The starting design is a 118-residue nanobody, modelled with its three CDR loops and part of its framework against a Sphingomonadales AlpA family phage regulatory protein. All structures here are computed, and so is each verdict on whether a change strengthens, weakens or maintains binding; nothing is measured.

Target sequence: MSSAPRRFVSDFITVSEFAELARMSRRSLDRLRQRRPDGFPTEYDFGTGEAKQSRQPRFKLEEVRAWLDSRALW

Starting nanobody: QVQLQESGGGLVQAGGSLRLSCAASGTTVRSNSMGWYRQAPGKEREFVATILRSGLTVYADSVKGRFTISRDNAKNTVYLQMNSLKPEDTAVYYCAVFEMDDGPIDYWGQGTQVTVSS

In silico complex, binder last:
Amino acid sequence: MSSAPRRFVSDFITVSEFAELARMSRRSLDRLRQRRPDGFPTEYDFGTGEAKQSRQPRFKLEEVRAWLDSRALW
Amino acid sequence: QVQLQESGGGLVQAGGSLRLSCAASGTTVRSNSMGWYRQAPGKEREFVATILRSGLTVYADSVKGRFTISRDNAKNTVYLQMNSLKPEDTAVYYCAVFEMDDGPIDYWGQGTQVTVSS
């Protein structure tokens, strides 16, 4: 272990974790990701940027929580 | 058949603590996300806490820092440790499991009453 943890780490979750938290199927969540309703959480790509199949979509946990709260999806 | 049984509720004075338990059968707490929700009389059900399959824990802002969700995979049980209880925490507390693998299915327990007196 060669380095200290990052000082400012926000919790990011995978698409699967988002679906778990939202209590919806992955297919239903993917439809929302395509539709992009108002206030839907921003999708971040944690991929390397060089590989053609390197996309690693993530969502910021606080944005997911806020969206779920605003839509009463709990 | 999936069944969830909550226990550990009761009457407690403000500032006190309670530990709720949710024993699961017909499913495994290791393999699924587990959550706690609550409903006070005349109010909508609200989110309290979830532990995801990965072990990530998520809390409502109103309970963060006071409540802790955990699970014991060997006992197939999920817990909610509730500290620094307030009258506003008075509600029926429900355990829930969300199973994704065979479709999106929610199962709910019967609920356990928590009453916090001032």

Numbering is sequential along each chain, not by an antibody scheme, and residues are the nanobody's unless marked as the target's. CDR2 lies along the helix carrying target Glu17, Glu20 and Leu21, and reaches target Leu61 and Arg65. CDR3 covers the loop from target Arg23 to Ser25, while framework Tyr37 and Phe47 rest against target Trp74. Each design is compared with the parent, the best design so far, which stays unless replaced.

Problem: In CDR2, Tyr59 hydrogen-bonds through its backbone to target Arg65. What does Tyr59 to Phe do?

Solution: Affinity is expected to stay about the same, and the parent is kept. Phe makes the same backbone bond, so the hydroxyl seems dispensable.

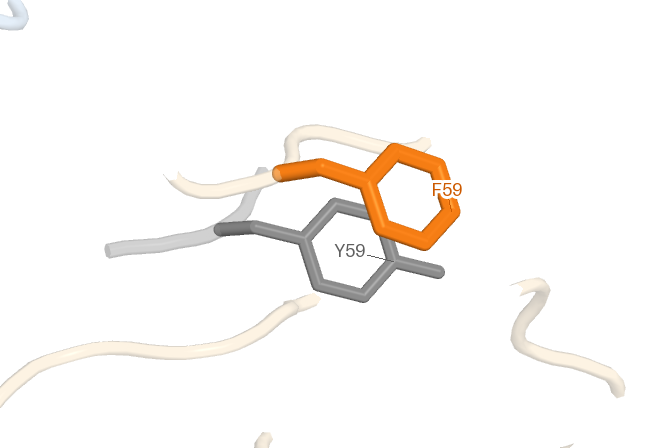
Tyr59 to Phe, with no target residue close enough to draw; close-ups show old side chains gray, new ones orange and target residues blue. Each close-up shows one of several predicted models, with close polar atoms joined by dashes; the text follows the consensus of the predictions, so the two can differ.

Problem: In CDR3, Asp102 has no steady target contact and Pro104 lies against target Ser25. What follows from Asp102 to Glu with Pro104 to Val?

Solution: The pair is expected to enhance affinity, and this design becomes the parent. The pose shifts: Val104 meets target Arg23 and Met24, Leu52 reaches target Leu21, and Val58 reaches target Trp74. Glu102 has no steady partner. Added nonpolar contact may explain the gain, though neither change is tested alone.

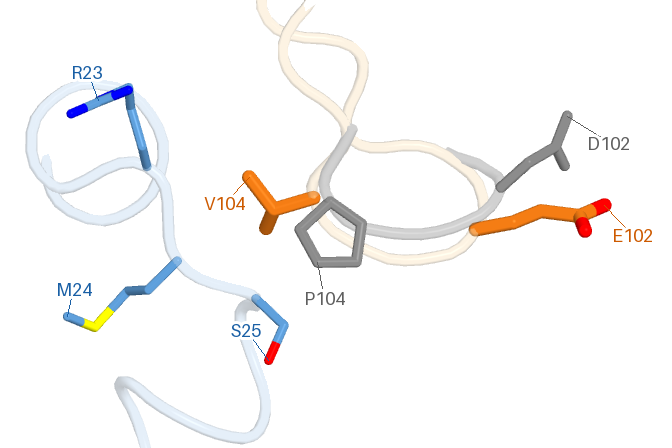
Pro104 to Val and Asp102 to Glu near target Arg23, Met24 and Ser25, with the old binder laid onto the new pose.

Problem: Thr50 in CDR2 grazes target Leu21, and Asp106 in CDR3 forms a salt bridge with target Arg23. How does Thr50 to Phe with Asp106 to Leu fare?

Solution: This design is expected to reduce affinity sharply, and it cannot be placed reliably on the target. A bulky ring may crowd the interface, or the arginine may be left with too few polar partners.

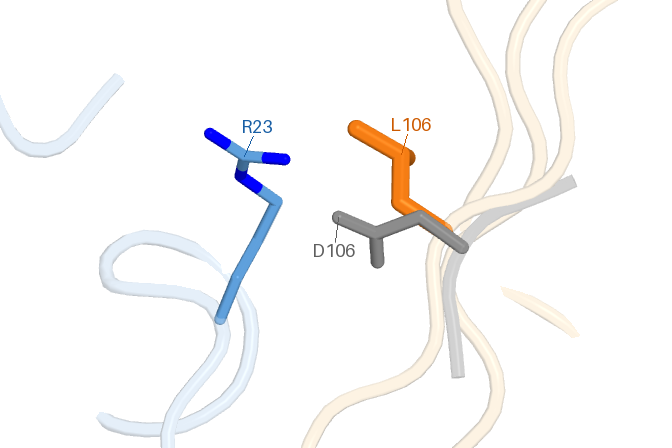
Asp106 to Leu near target Arg23, overlaid on the parent's pose.

Problem: Ser33 in CDR1 lightly contacts target Glu20, and Gly55 in CDR2 brushes target Arg6. What about Ser33 to Asp with Gly55 to Glu?

Solution: Together they are expected to reduce affinity greatly, with no dependable binding mode. Asp33 could repel target Glu20, and losing glycine could strain the CDR2 turn.

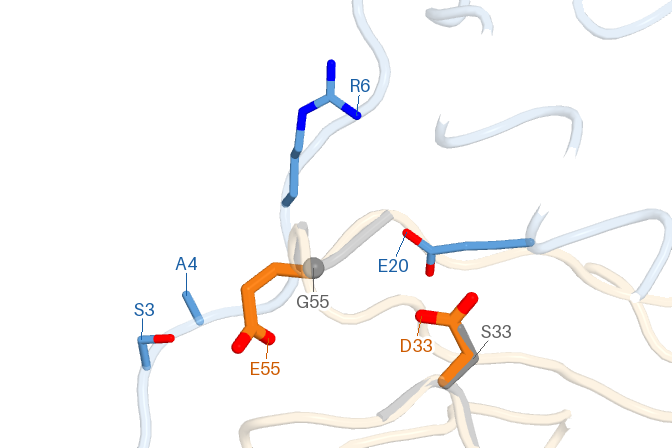
Ser33 to Asp and Gly55 to Glu near target Arg6 and Glu20, overlaid on the parent's pose.

Problem: Asp106 pairs its charge with target Arg23. What does Asp106 to Gln do alone?

Solution: It is expected to enhance affinity and is carried forward. Gln106 makes no steady contact, but Ser33, Tyr37 and Thr50 now hydrogen-bond to target Arg23. Removing the acid probably frees the arginine to settle among these hydroxyls, a setting that can apparently outweigh a salt bridge.

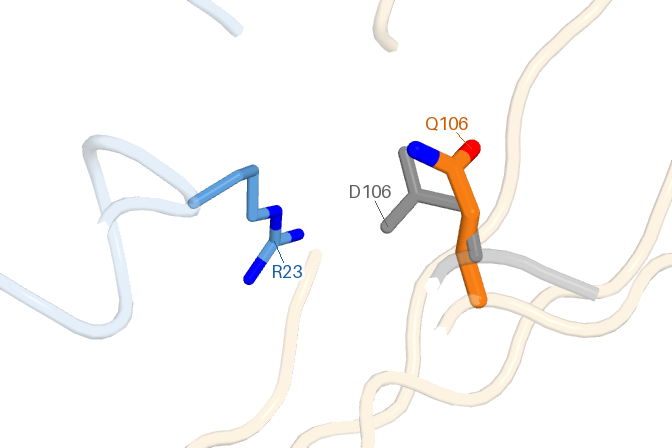
Asp106 to Gln beside target Arg23.

Problem: Ser33 now hydrogen-bonds to target Arg23, and Ser54 in CDR2 to target Glu17. What comes of Ser33 to Asp with Ser54 to Arg?

Solution: The combination is expected to reduce affinity severely, and its placement is uncertain. Each new charge looks complementary to the old partner, but Asp33 would also neighbor target Glu20, and Arg may be too long for the serine's place.

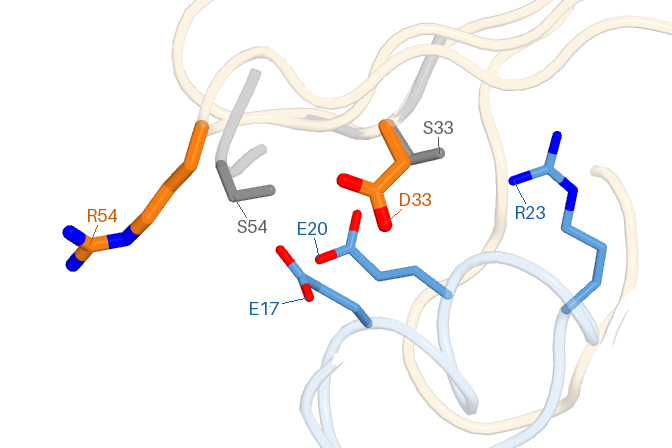
Ser54 to Arg and Ser33 to Asp near target Glu17, Glu20 and Arg23, overlaid on the parent's pose.

Problem: Phe98 in CDR3 rests against target Arg23. What is the effect of Phe98 to Asn?

Solution: This change alone is expected to reduce affinity greatly. Asn still touches the arginine, but Ser33 and Thr50 lose their bonds to it. The aromatic ring, well suited to lying against an arginine, probably holds it in position.

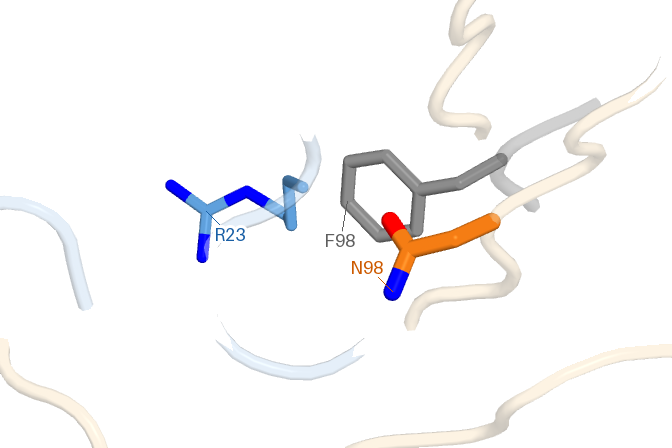
Phe98 to Asn beside target Arg23.

Problem: Arg53 in CDR2 forms a salt bridge and a backbone hydrogen bond with target Glu20, while Ser54 bonds to target Glu17. How does Arg53 to Tyr with Ser54 to Arg compare?

Solution: The design is expected to reduce affinity by a wide margin. Tyr53 keeps only the backbone bond. Arg54 forms a salt bridge with target Glu17, and Gln106 bonds to target Arg23, but Ser33, Tyr37 and Thr50 all release that arginine. The new contacts seem a poor exchange.

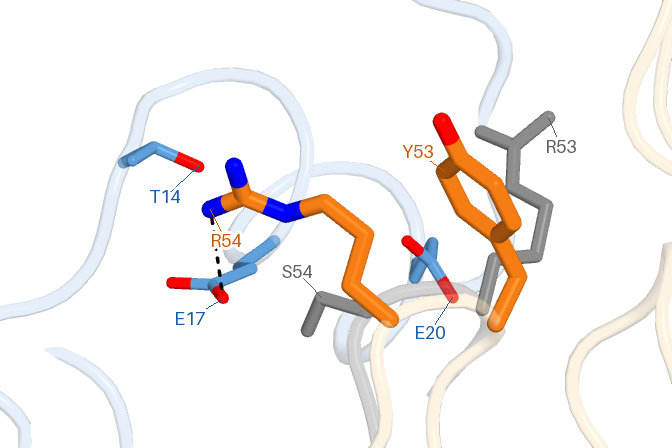
Arg53 to Tyr and Ser54 to Arg near target Glu17 and Glu20, with the old binder laid onto the new pose.

Problem: Leu56 in CDR2 skims target Ile13 and Glu17, and Met100 in CDR3 lies against target Glu20. What happens with Leu56 to Phe and Met100 to Phe?

Solution: The rings are expected to reduce affinity steeply, and no trustworthy complex emerges. Either may be too bulky or rigid for its place.

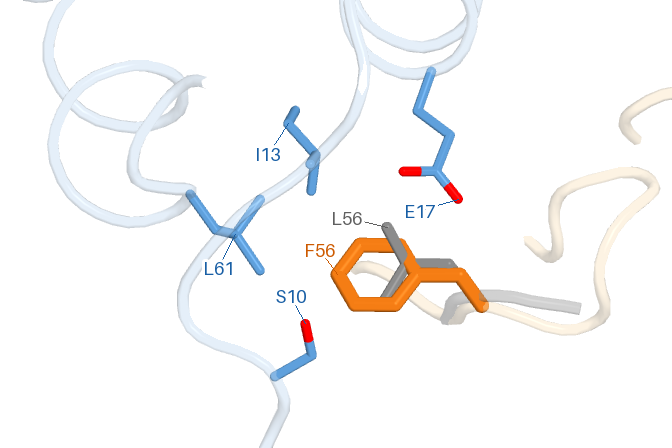
Leu56 to Phe near target Ser10, Ile13, Glu17 and Leu61, overlaid on the parent's pose.

Problem: Glu102 only brushes target Ser25, while Val104 sits against target Arg23 and Met24. What do Glu102 to Arg and Val104 to Trp do?

Solution: They are expected to reduce affinity. Trp104 keeps the valine's partners and adds target Glu20, which Ser33 also meets, while Arg102 has no steady contact. The contacts do not explain the loss, and either change could be responsible.

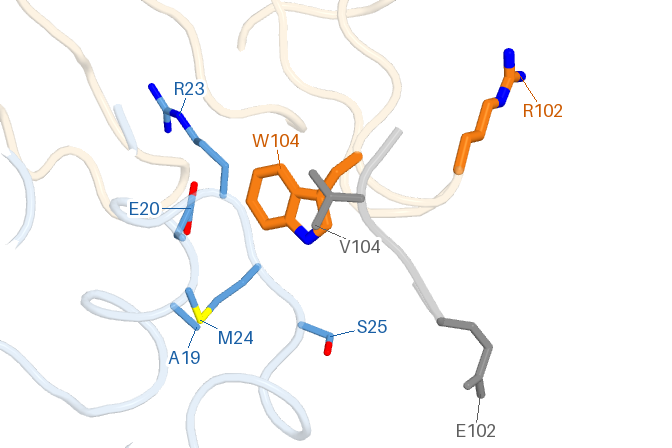
Val104 to Trp and Glu102 to Arg near target Glu20, Arg23, Met24 and Ser25.

Problem: Tyr59 uses its backbone to engage target Arg65. What follows from Tyr59 to Arg?

Solution: Arg here is expected to reduce affinity. The backbone bond survives, and Lys64 no longer sits near the like-charged target Arg65. Even so, a new positive charge near target Arg7 and Arg65 may be unwelcome, or the ring that Phe preserved may be missed.

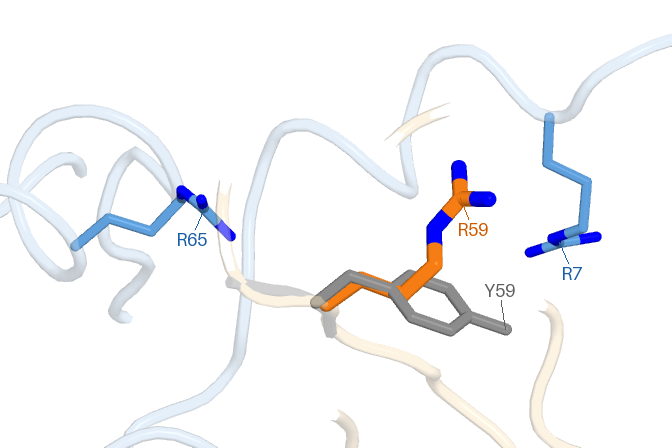
Tyr59 to Arg near target Arg7 and Arg65.

Problem: Glu102 makes only glancing contact with target Ser25. How does Glu102 to Thr fare?

Solution: It is expected to reduce affinity drastically, leaving the binding mode unresolved. So faint a contact cannot explain this; an effect on the shape of CDR3 is one possibility.

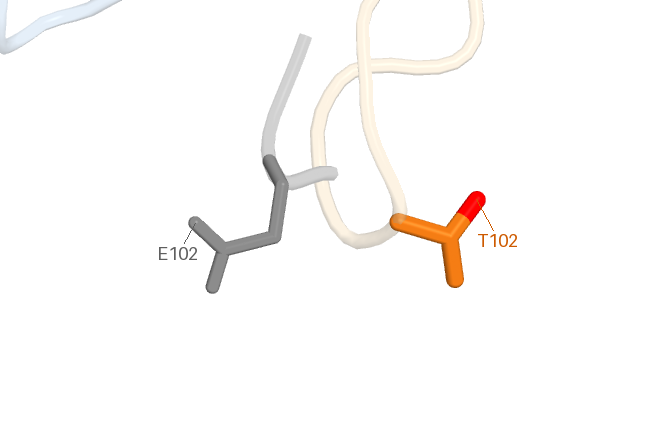
Glu102 to Thr overlaid on the parent's pose, with no target residue close enough to draw.

Problem: Ser33 bonds to target Arg23, and Leu52 in CDR2 nestles against target Glu17, Glu20 and Leu21. What about Ser33 to Asp with Leu52 to Gln?

Solution: This pairing is expected to reduce affinity greatly and yields no reliable fit. Gln may suit the target leucine poorly, though Asp33 is again a suspect.

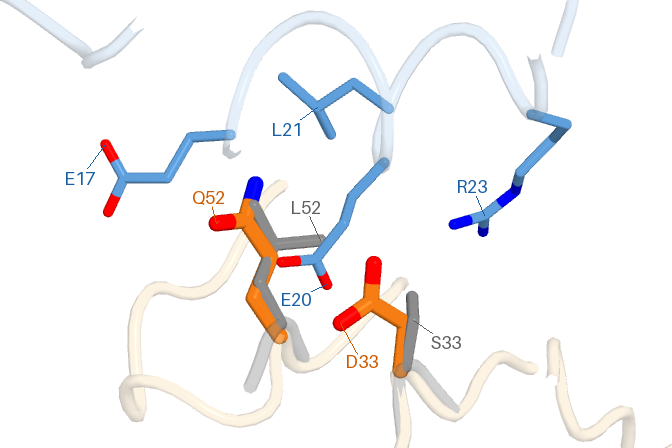
Leu52 to Gln and Ser33 to Asp near target Glu17, Glu20, Leu21 and Arg23, overlaid on the parent's pose.

Problem: Tyr59 has its backbone bond to target Arg65, and Phe98 flanks target Arg23. What comes of Tyr59 to Gln with Phe98 to Asp?

Solution: The changes are expected to reduce affinity sharply. Gln59 keeps the backbone bond, but Asp98 scarcely reaches target Arg23, which loses Ser33 and Thr50. Tyr37 leaves target Trp74, although Leu56 gains target Ile13. The echo of Asn98 points to the missing Phe98 ring.

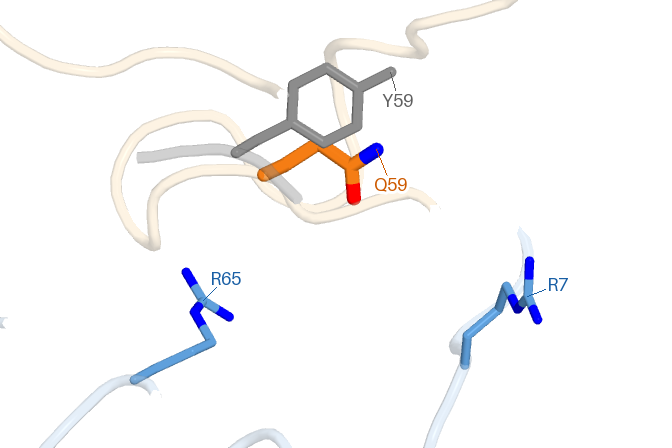
Tyr59 to Gln near target Arg7 and Arg65.

Problem: Phe98 lies alongside target Arg23. What does Phe98 to Gly do?

Solution: Removing the side chain is expected to reduce affinity greatly. Gly hardly contacts the arginine, which trades its bonds to Ser33 and Thr50 for one to Gln106. This supports the idea that the ring positions it.

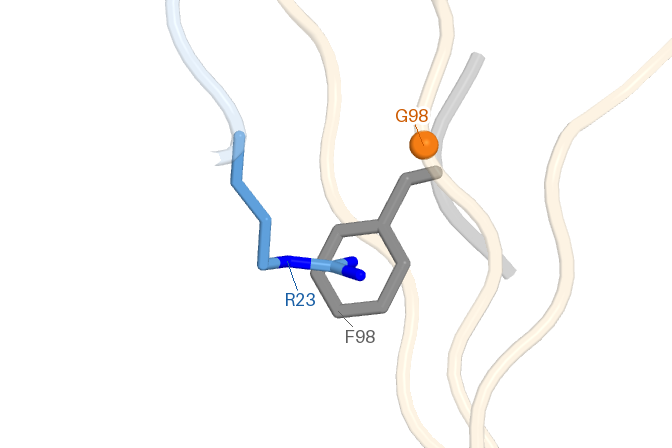
Phe98 to Gly beside target Arg23.

Problem: Leu52 contacts target Glu17, Glu20 and Leu21, Phe98 contacts target Arg23, and Val104 contacts target Arg23 and Met24. What happens with Leu52 to Ser, Phe98 to Arg and Val104 to Asp?

Solution: The trio is expected to reduce affinity severely, with no credible placement. It strips away nonpolar surface and puts a like charge beside target Arg23, either of which could contribute.

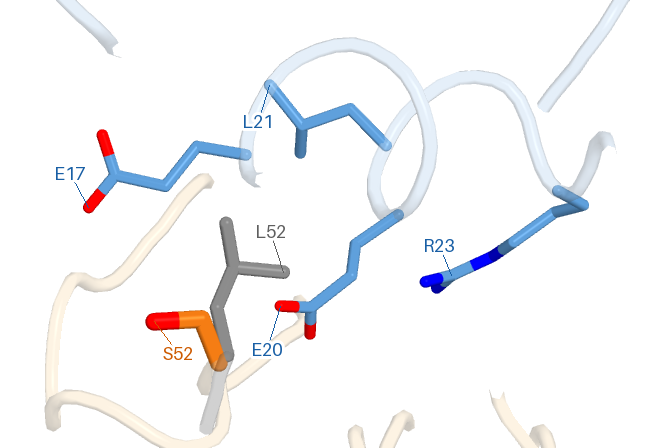
Leu52 to Ser near target Glu17, Glu20, Leu21 and Arg23, overlaid on the parent's pose.

Problem: Ser33 and Phe98 both touch target Arg23, and the Tyr59 backbone bonds to target Arg65. How do Ser33 to Asp, Tyr59 to Glu and Phe98 to Gln compare?

Solution: Jointly they are expected to reduce affinity greatly, and the model settles on no convincing arrangement. Losing Phe98 may suffice, judging by its single changes.

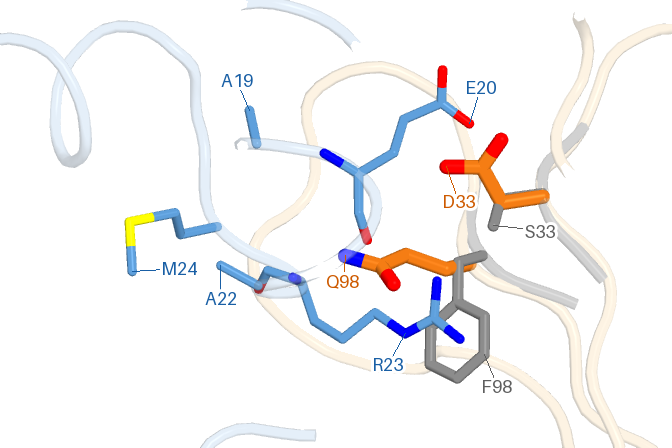
Ser33 to Asp and Phe98 to Gln near target Glu20, Arg23 and Met24, overlaid on the parent's pose.

Problem: Met100 rests on target Glu20, while Arg30 in CDR1 and Ile105 in CDR3 have no steady target contact. What follows from Arg30 to Ser, Met100 to Gln and Ile105 to Gln?

Solution: This design is expected to enhance affinity and becomes the parent. Gln100 hydrogen-bonds to the backbone of target Met24, and Ser33 gains contact with target Glu20. Ser30 and Gln105 have no steady partners. An amide suits exposed loop backbone, so the new bond plausibly helps, but no change is isolated.

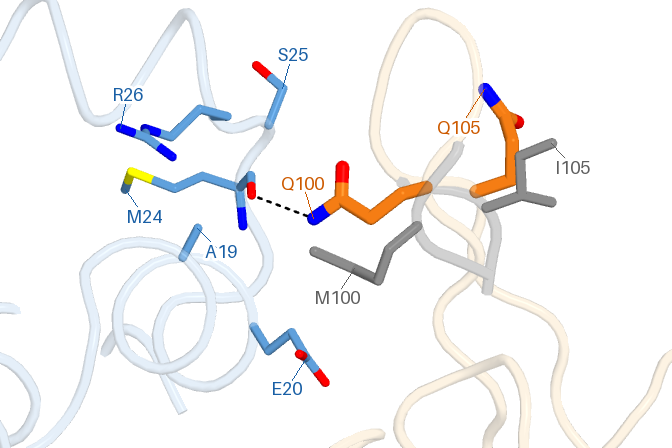
Met100 to Gln and Ile105 to Gln near target Glu20, Met24, Ser25 and Arg26.

Problem: Leu56 lightly touches target Ser10, Ile13 and Glu17. What is the effect of Leu56 to Thr?

Solution: Thr is expected to reduce affinity greatly. It hydrogen-bonds to target Glu17, but Ser33, Tyr37 and Thr50 lose their bonds to target Arg23. The new bond may draw the binder out of its better alignment.

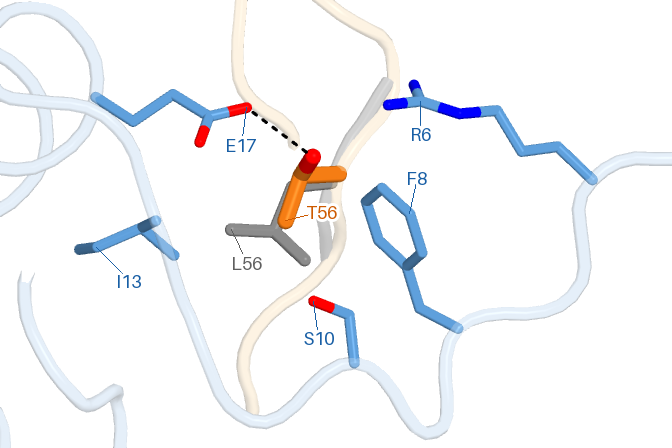
Leu56 to Thr near target Ser10, Ile13 and Glu17.

The best design overall carries Arg30 to Ser, Met100 to Gln, Asp102 to Glu, Pro104 to Val, Ile105 to Gln and Asp106 to Gln. It is expected to enhance affinity greatly over the start, though its predicted interface is only moderately certain.

Final nanobody: QVQLQESGGGLVQAGGSLRLSCAASGTTVSSNSMGWYRQAPGKEREFVATILRSGLTVYADSVKGRFTISRDNAKNTVYLQMNSLKPEDTAVYYCAVFEQDEGVQQYWGQGTQVTVSS

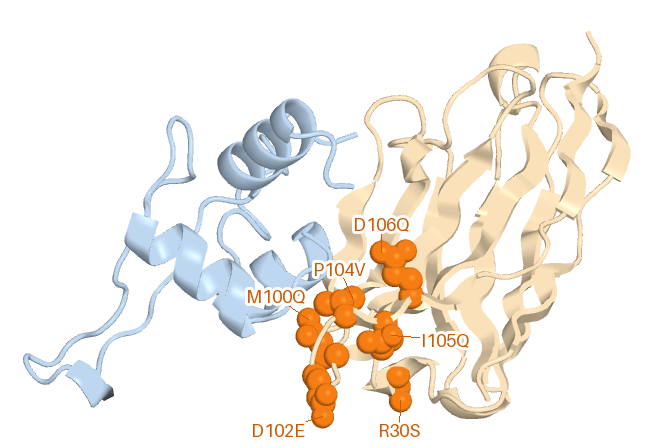
The final complex, with the target pale blue, the binder pale orange and side chains that differ from the start as orange spheres.

The predictions favor a binder built around target Arg23, with hydroxyls at Ser33, Tyr37 and Thr50, an aromatic ring at Phe98, and neutral Gln rather than Asp at 106. Along the target's acidic helix, the favored design offers Arg53 to target Glu20 and a small hydrogen-bonding Ser54 to target Glu17, with Asp61 pairing with target Arg65 farther off. Nonpolar Leu52 and Val58 cover target Leu21, Tyr37 and Phe47 meet target Trp74, and Val104 and Gln100 give target Met24 nonpolar contact and a backbone bond. Position 59 accepts Tyr or Phe.

The predictions disfavor Asn or Gly at 98, Arg at 59, and Thr at 56 or 102. Asp33 and added bulk at 50, 56, 100 or 104 are also suspect, though seen only alongside other changes. Above all, they argue against gaining a local contact at the cost of the hydrogen bonds around target Arg23.